User: The target is the molybdopterin synthase sulfur carrier subunit from Bursaphelenchus: MPVKVLLFGKAAELAGKKETFLEVHGEIRYETLLSNVFDSLPELNTIRENCVIAVDQKYGSTNEWFHIKDNTEIAIIPPLSGG

The starting antibody Fv, numbered sequentially along each chain, is: VH: EVQLVESGGGLIQPGGSLRLSCAASGLTIDDSTFSWVRQAPGKGLEWVSVIFSPTFALYADSVKGRFTISRDNSKNTLYLQMNSLRAEDTAVYYCARHENGFDSWGQGTLVTVSS VL: DIQMTQSPSSLSASVGDRVTITCQASQDILYLLNWYQQKPGKAPKLLIYDADTLQTGVPSRFSGSGSGTDFTFTISSLQPEDIATYYCQQHKYFPLTFGQGTRLEIK

The predicted pose of the binder on its target:
């Protein structure tokens, strides 16, 4: 089952949508998750380095590993200065 | 002109609960990201919580599990439900909008947690 | 958590002086650093966002620079109304964190 990806602020604006879906499950490193998400959303490349990801409302940038399940929500959080 | 007005502060005993309100005008609360930021008397600023949507919010570890941020779009109002209050929660609480940094702030409401 | 360390903690300067405040992040935050002014008894006010961008309506005597871990805030010619405490704040990582503040007084 694809996993829901929430888009906020500038990320939603550039993507033209507030949510999308990604095929990912199991244990994954933060950097790999980031790569999978942004590779599937190339319209976000201009903000890619500035964004952080949260998994089920858990801060992503300081965590090494995530466990992704069917009901997991991934959030792309852009810089708070970009709208 | 954006205006944010906090209310609901007061004196409460440890373990008590309090709900803060932040009434917005000059913007639609639905279109913006909002935080609560607090300042203990004589101290610096501490981020408390941010709401991105009705179903997605983040919290500082010191308040996680005790505080809930929410909003009511029909009243154009942001809320902070504070449960299991502790002395260290004593502060002026500001609501603030995120557009370019915290670019709009209310004037704050004082919460004092003391026996 | 990202620690933000401001220097100095307080200073006094004369009207017309150039004032410099620094902010150091405990790790790389790119340019995602904001500066706020807080006058006694008032809410903070955003002056500069993303290291060097002046917020609309803020006087041009205020400026910022830096990237990575080291950031500088400057008042080119101090005015009497600039008496305040100044805070830096990073927004690269959660939790969002502020510096401890720099209190500025006029001699």
């Amino acid at each position: 089952m694809p996993v829901k990806v929430l888009l906020f602020g500038k990320a939603a604006e550039l993507a033209g949508k507030k949510e999308t879906f990604l095929e990912v499950h199991g244990e994954i490193r933060y950097e790999t998750l980031l790569s999978n998400v942004f590779d599937s959303l190339p319209e976000l490349n201009t903000i890619r380095e500035n964004c952080v990801i949260a998994v089920d409302q858990k801060y992503g940038s300081t965590n090494e590993w995530f466990h992704i399940k069917d009901n997991t929500e991934i959030a792309i959080i852009p810089p708070l200065s970009g709208g | 002109e954006v205006q944010l007005v906090e209310s609901g502060g007061g004196l409460i005993q440890p373990g008590g609960s309090l709900r803060l309100s932040c009434a917005a005008s000059g913007l639609t609360i639905d279109d913006s990201t909002f935080s609560w930021v607090r300042q203990a008397p004589g101290k610096g600023l501490e981020w408390v919580s941010v709401i991105f949507s009705p179903t997605f919010a983040l919290y500082a570890d010191s308040v996680k599990g005790r505080f809930t941020i929410s909003r009511d779009n029909s009243k154009n109002t942001l809320y902070l439900q504070m449960n299991s209050l502790r002395a260290e929660d004593t502060a002026v609480y500001y609501c603030a909008r995120h557009e370019n940094g915290f670019d709009s702030w209310g004037q704050g409401t004082l919460v004092t947690v003391s026996s | 958590d990202i620690q933000m360390t401001q220097s100095p903690s307080s200073l006094s300067a004369s009207v017309g002086d150039r004032v410099t405040i620094t902010c150091q992040a405990s790790q790389d935050i790119l340019y995602l650093l904001n500066w706020y002014q807080q006058k006694p008894g008032k809410a903070p006010k955003l002056l500069i966002y993303d290291a060097d961008t002046l917020q609309t309506g803020v006087p041009s005597r205020f400026s910022g620079s830096g990237s990575g871990t080291d950031f500088t805030f400057t008042i080119s010619s101090l005015q009497p109304e600039d008496i305040a405490t100044y805070y830096c704040q990073q927004h690269k990582y959660f939790p969002l964190t502020f510096g401890q503040g720099t209190r500025l007084e006029i001699k």

Expert: All structures and binding outcomes here come from prediction, not measurement.

User: With VH F to I at position 52 and S to T at position 53, is binding tightened or loosened?

Expert: Loosened greatly, by the look of the prediction. VH F52 rests against target F8, I77 and L80. The smaller I52 misses L80, although T53 gains contact with F8. VL L96 also loses L80, so poorer coverage of that leucine may contribute.

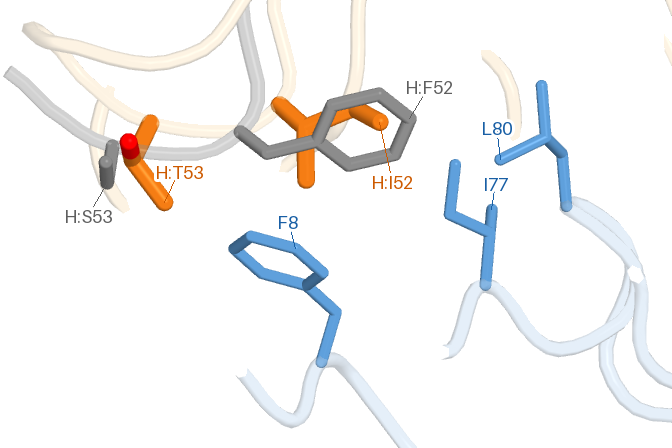
VH F to I at position 52 and S to T at position 53 near target F8, I77 and L80, with old side chains gray, new ones orange and target residues blue. Each close-up shows one of several predicted models, with close polar atoms joined by dashes; the text follows the consensus of the predictions, so the two can differ.

User: True or false: VL L to R at position 30 with F to Y at position 94 weakens binding.

Expert: False, predicted binding strengthens, and this becomes the running best. VL L30 only touches target N50, whereas R30 hydrogen-bonds to it and lies against E49, whose negative charge should suit arginine. VL Y94 keeps the phenylalanine's contacts with target V52, Y59 and I77.

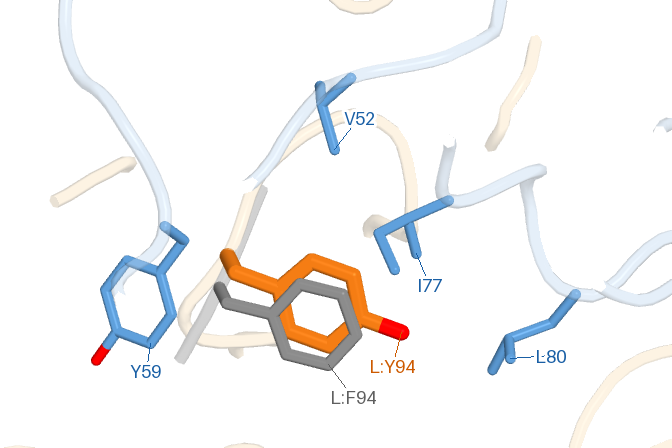
VL F to Y at position 94, with target V52, Y59, I77 and L80.

User: Is VH F to Y at position 52 and F to M at position 102, plus VL Y to F at position 94, an upgrade over the running best?

Expert: No, it is predicted to be a sideways move and is not kept. VH Y52 adds target L80 to its contacts, while M102 gives up the phenylalanine's hold on that residue, perhaps an even trade. VL F94 meets the same partners as the tyrosine.

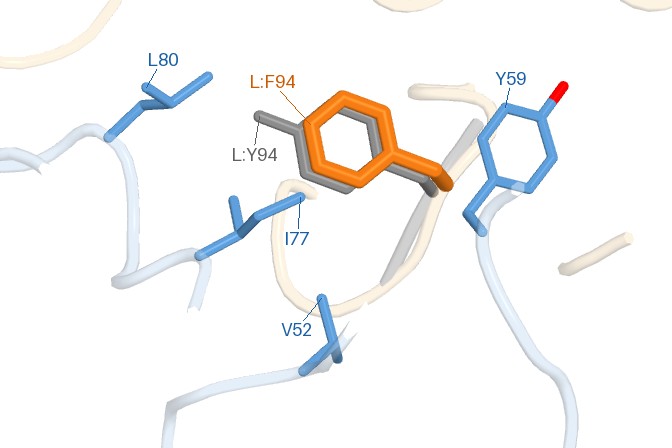
VL Y to F at position 94, beside target V52, Y59, I77 and L80.

User: Explain briefly how VH E to T at position 99 with VL P to Y at position 95 changes binding.

Expert: It sharply erodes predicted binding. VH T99 lacks the backbone hydrogen bond that E99 makes with target G82. VL Y95 still meets target Y59, but VH W47 and L58 lose it, suggesting that the larger ring disturbs a snug arrangement.

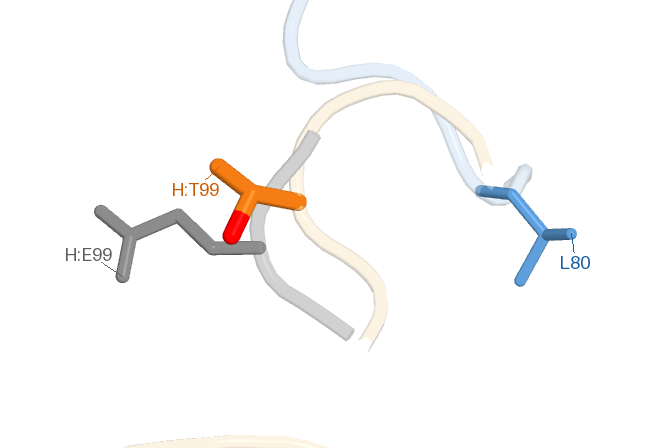
VH E to T at position 99, near target L80.

User: Would VH F to Y at position 52 with VL R to L at position 30 be a step backward?

Expert: Yes, modelled binding worsens. VH Y52 keeps target F8 and I77. VL L30 touches target E49 and N50, but its hydrocarbon side chain cannot replace arginine's hydrogen bond to N50, a plausible cost.

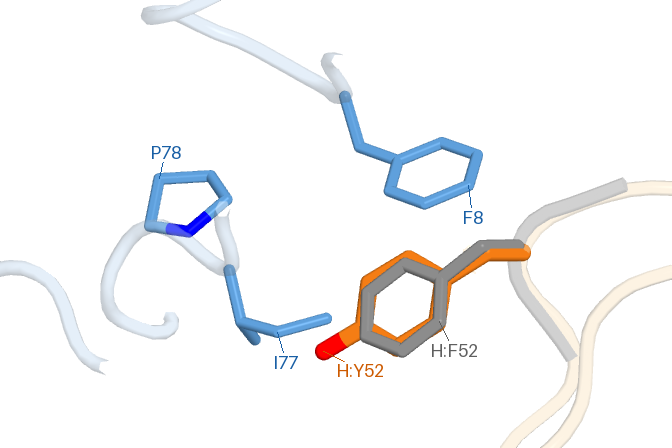
VH F to Y at position 52, with target F8, I77 and P78.

User: With VH F to Y at position 52 and VL Y to F at position 94, is binding tightened or loosened?

Expert: Seemingly neither, in the prediction, so the running best stands. Both rings keep their partners, with or without a hydroxyl. Since VH Y52 is tolerated here, the previous design's loss more likely comes from removing VL R30.

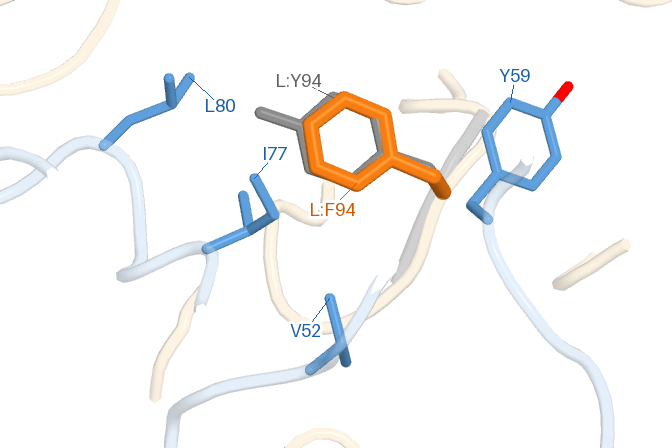
VL Y to F at position 94, among target V52, Y59, I77 and L80.

User: True or false: VH F to R at position 52, T to V at position 55 and L to I at position 58 weaken binding.

Expert: True, predicted binding is far weaker, and the placement is too uncertain to read contacts. In the running best, VH F52 meets target F8 and I77, T55 makes a backbone hydrogen bond to Q57, and L58 touches Q57 and Y59. A charge at the oily F8 patch is one suspect.

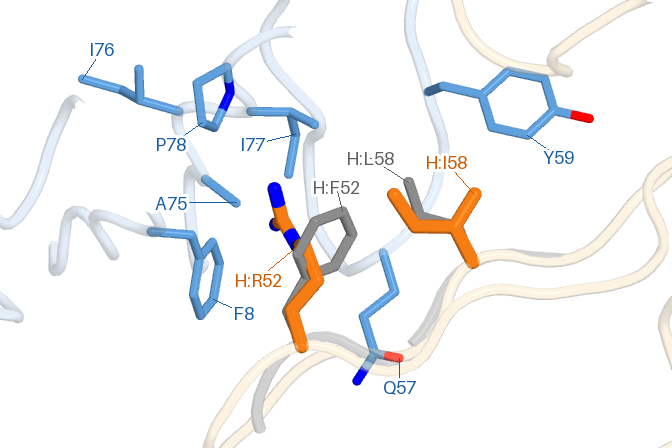
VH F to R at position 52 and L to I at position 58, laid onto the earlier pose near target F8, Q57, Y59 and I77.

User: Is VH T to V at position 33, F to Y at position 56 and F to L at position 102 an upgrade?

Expert: Yes, a predicted upgrade, and the new running best. VH Y56 keeps the ring's contacts with target L6, F8, Q57 and A75 and adds a hydrogen bond to the Q57 backbone, although VH T55 and A57 lose their bonds to Q57. VH V33 now grazes target L80, while L102 lets go of it. No single edit can take the credit.

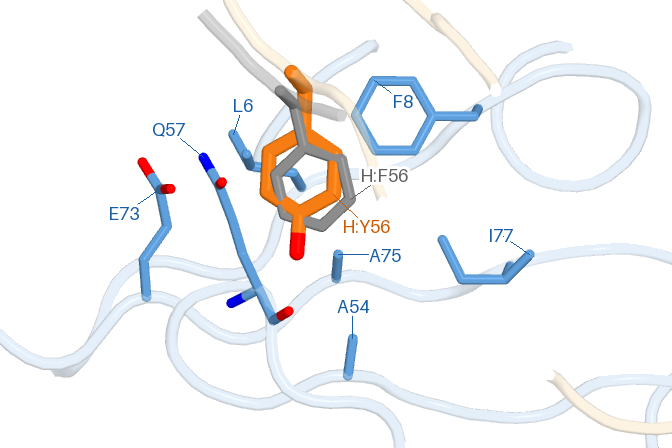
VH F to Y at position 56, with target L6, F8, Q57 and A75.

User: How do VH V to F at position 33, F to L at position 52 and S to D at position 53 change binding?

Expert: They erode it, according to the model. VH F33 reaches target F8, G9 and P78 instead of grazing L80, L52 keeps F8 and I77, and D53 presses against F8. Contact increases, but crowding or a charge beside that nonpolar ring may outweigh it.

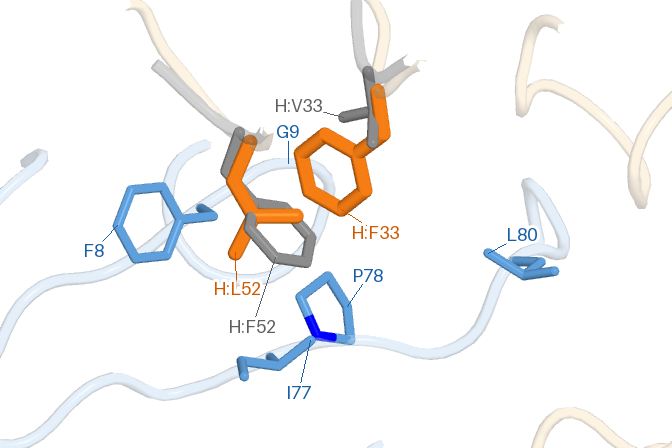
VH F to L at position 52 and V to F at position 33, near target F8, G9, I77, P78 and L80.

User: Would VL R to Q at position 30 with D to F at position 50 be a step backward?

Expert: Yes, a large one in the prediction, with no reliable placement on the target. The edits remove VL R30, which engages target E49 and N50, and VL D50, which hydrogen-bonds to S81. Phenylalanine cannot supply that bond, though either edit could be responsible.

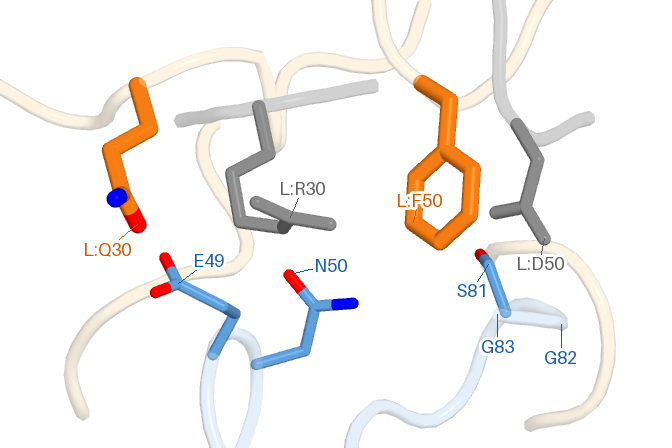
VL D to F at position 50 and R to Q at position 30, with target E49, N50 and S81.

User: With VH Y to F at position 56, plus VL H to N at position 91 and Y to F at position 94, is binding tightened or loosened?

Expert: Neither, it appears from the model, and the edits are not kept. VH F56 loses the hydrogen bond to target Q57, but VH T55 and A57 regain theirs. VL N91 trades a bond to the target's L80 backbone for one to S81, and F94 picks up L80. These exchanges may cancel.

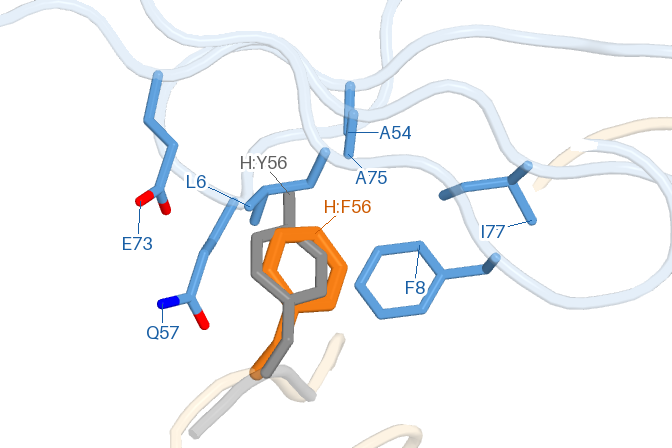
VH Y to F at position 56, beside target L6, F8, Q57 and A75.

User: True or false: VH V to R at position 33 with Y to F at position 56 weakens binding.

Expert: True, it is predicted to be much weaker. VH R33 hydrogen-bonds to the backbone of target G83, while F56 again drops its bond to Q57. Because the previous design tolerates F56, the likelier cause is a long, charged side chain where valine sits near target L80.

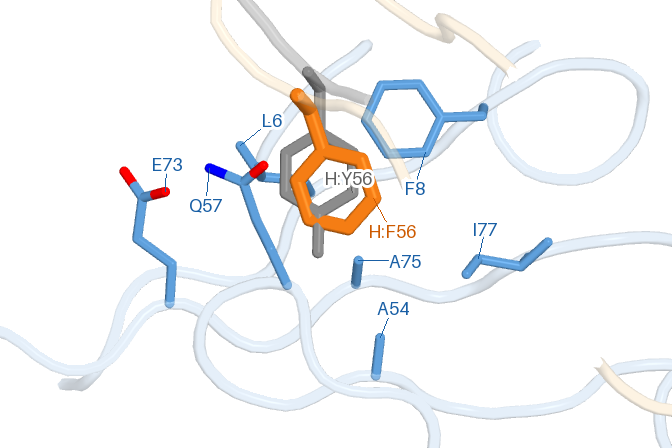
VH Y to F at position 56, near target L6, F8, Q57 and A75.

User: Is VH F to M at position 52 with VL Y to F at position 94 an upgrade?

Expert: Yes, the model favors it, and it becomes the running best. Both new side chains keep their old partners and add target L80, which VH V33 and V50 now also enclose. VH H98 gains a backbone bond to target G82, while E99 and N100 lose theirs and Y56 loses its bond to Q57. Earlier designs with VL F94 gain nothing, so flexible methionine fitting around L80 is a reasonable, unproven explanation.

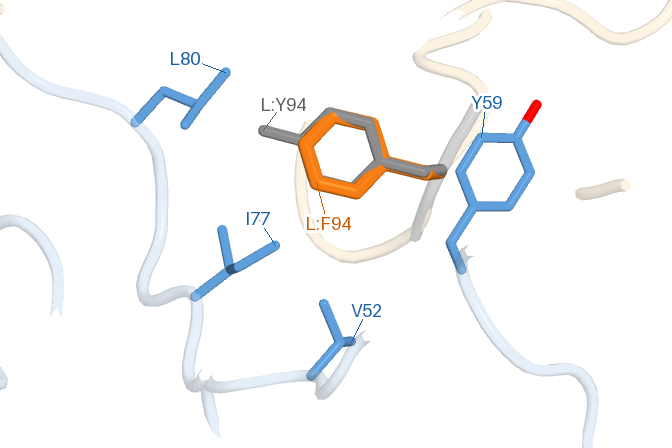
VL Y to F at position 94, with target V52, Y59, I77 and L80.

User: Explain how VL Y to P at position 31 with P to D at position 95 changes binding.

Expert: It severely erodes computed binding. VL P31 loses the tyrosine's hydrogen bond to target N50. VL D95 still touches target Y59, but VH W47, L58 and Y59 all lose their hold on it. This echoes the earlier replacement of P95, hinting that proline's rigidity organizes this corner.

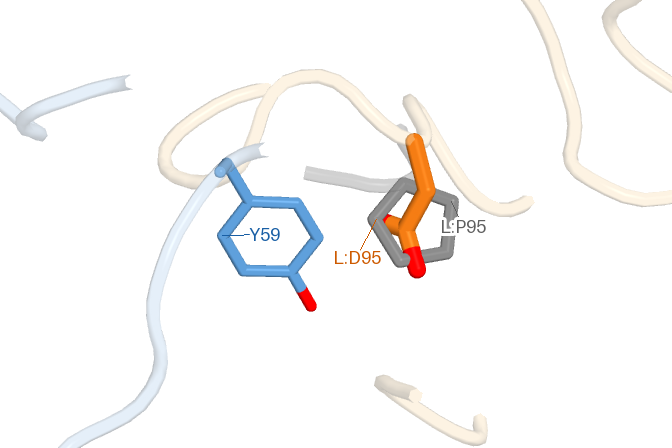
VL P to D at position 95, beside target Y59.

User: Would VH M to F at position 52 and Y to F at position 56, plus VL R to I at position 30, be a step backward?

Expert: Yes, predicted binding worsens greatly. VL I30 touches target N50 but loses the hydrogen bond and the E49 contact. VH F52 keeps methionine's partners, yet VH V33 and V50 lose target L80, and F56 shifts from L6 toward I77. Both the polar anchor and the enclosure of L80 seem to suffer.

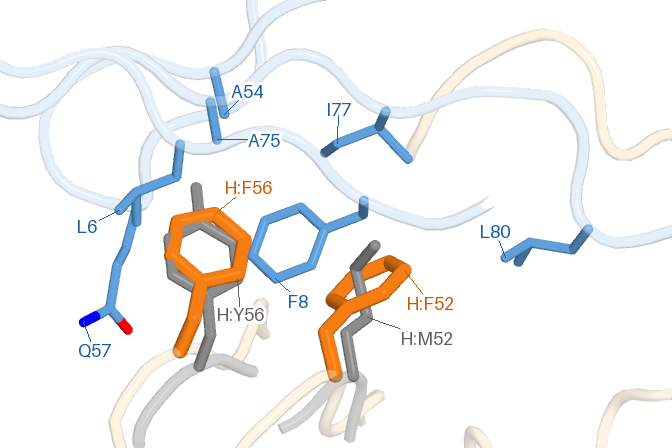
VH Y to F at position 56 and M to F at position 52, with target L6, F8, Q57, I77 and L80.

User: With VH Y to F at position 56 and H to N at position 98, is binding tightened or loosened?

Expert: Loosened, going by the prediction. VH F56 keeps its partners and adds target I77. VH N98 retains target L80 but loses S81 and the backbone bond to G82, and VH V33 and V50 lose L80. Hydrogen bonds gained elsewhere apparently do not compensate.

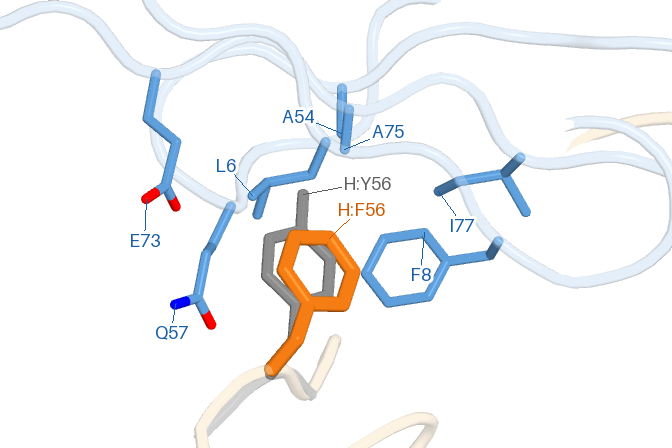
VH Y to F at position 56, among target L6, F8, Q57, A75 and I77.

User: True or false: VL L to V at position 32, P to G at position 95 and L to E at position 96 weaken binding.

Expert: True, modelled binding is far weaker, with no trustworthy arrangement of the complex. In the running best, VL L32 touches target N50 and P79, P95 meets Y59, and L96 skims L80. A shorter side chain, a floppier loop and a charge near L80 could each contribute.

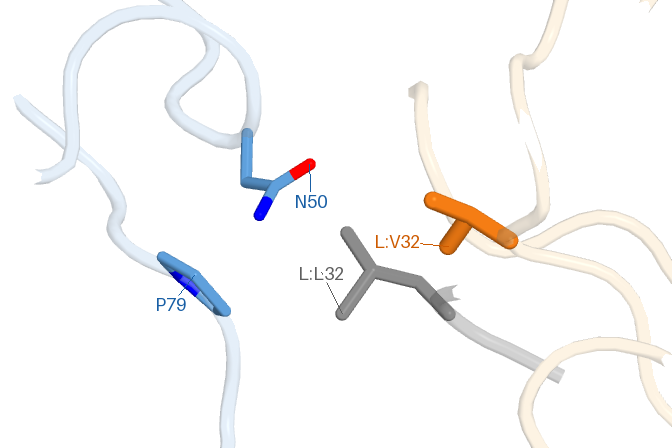
VL L to V at position 32, near target N50 and P79.

User: Which design is best overall, and what does this target want?

Expert: The best carries VH V33, M52, Y56 and L102 with VL R30, while VL position 94 returns to phenylalanine. It is predicted to bind far better than the start, with a confidently modelled interface: VH: EVQLVESGGGLIQPGGSLRLSCAASGLTIDDSVFSWVRQAPGKGLEWVSVIMSPTYALYADSVKGRFTISRDNSKNTLYLQMNSLRAEDTAVYYCARHENGLDSWGQGTLVTVSS VL: DIQMTQSPSSLSASVGDRVTITCQASQDIRYLLNWYQQKPGKAPKLLIYDADTLQTGVPSRFSGSGSGTDFTFTISSLQPEDIATYYCQQHKYFPLTFGQGTRLEIK

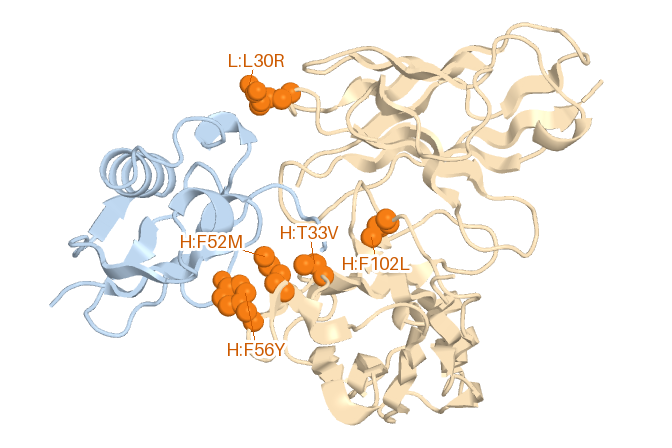
The final complex, with the target pale blue, the binder pale orange and side chains that differ from the start as orange spheres.

The predictions favor nonpolar cover for target F8, I77 and L80. Methionine at VH 52 spans that patch, with VH V33 and V50 and VL F94 closing around L80. They also favor an aromatic at VH 56 against target L6, F8, Q57 and A75, and another at VL 94 against V52, Y59 and I77, with no clear need for a hydroxyl on either.

Target Y59 appears best held by VL P95 with VH W47, L58 and Y59. At the polar edges, the predictions favor VL R30 beside target E49 and N50, VL Y31 bonding to N50, and VH H98 along L80 to G82.

They disfavor replacing VL R30 or P95, putting charges near target F8 or L80, and enlarging VH V33. Since every design combines edits, these preferences are inferences from recurring patterns.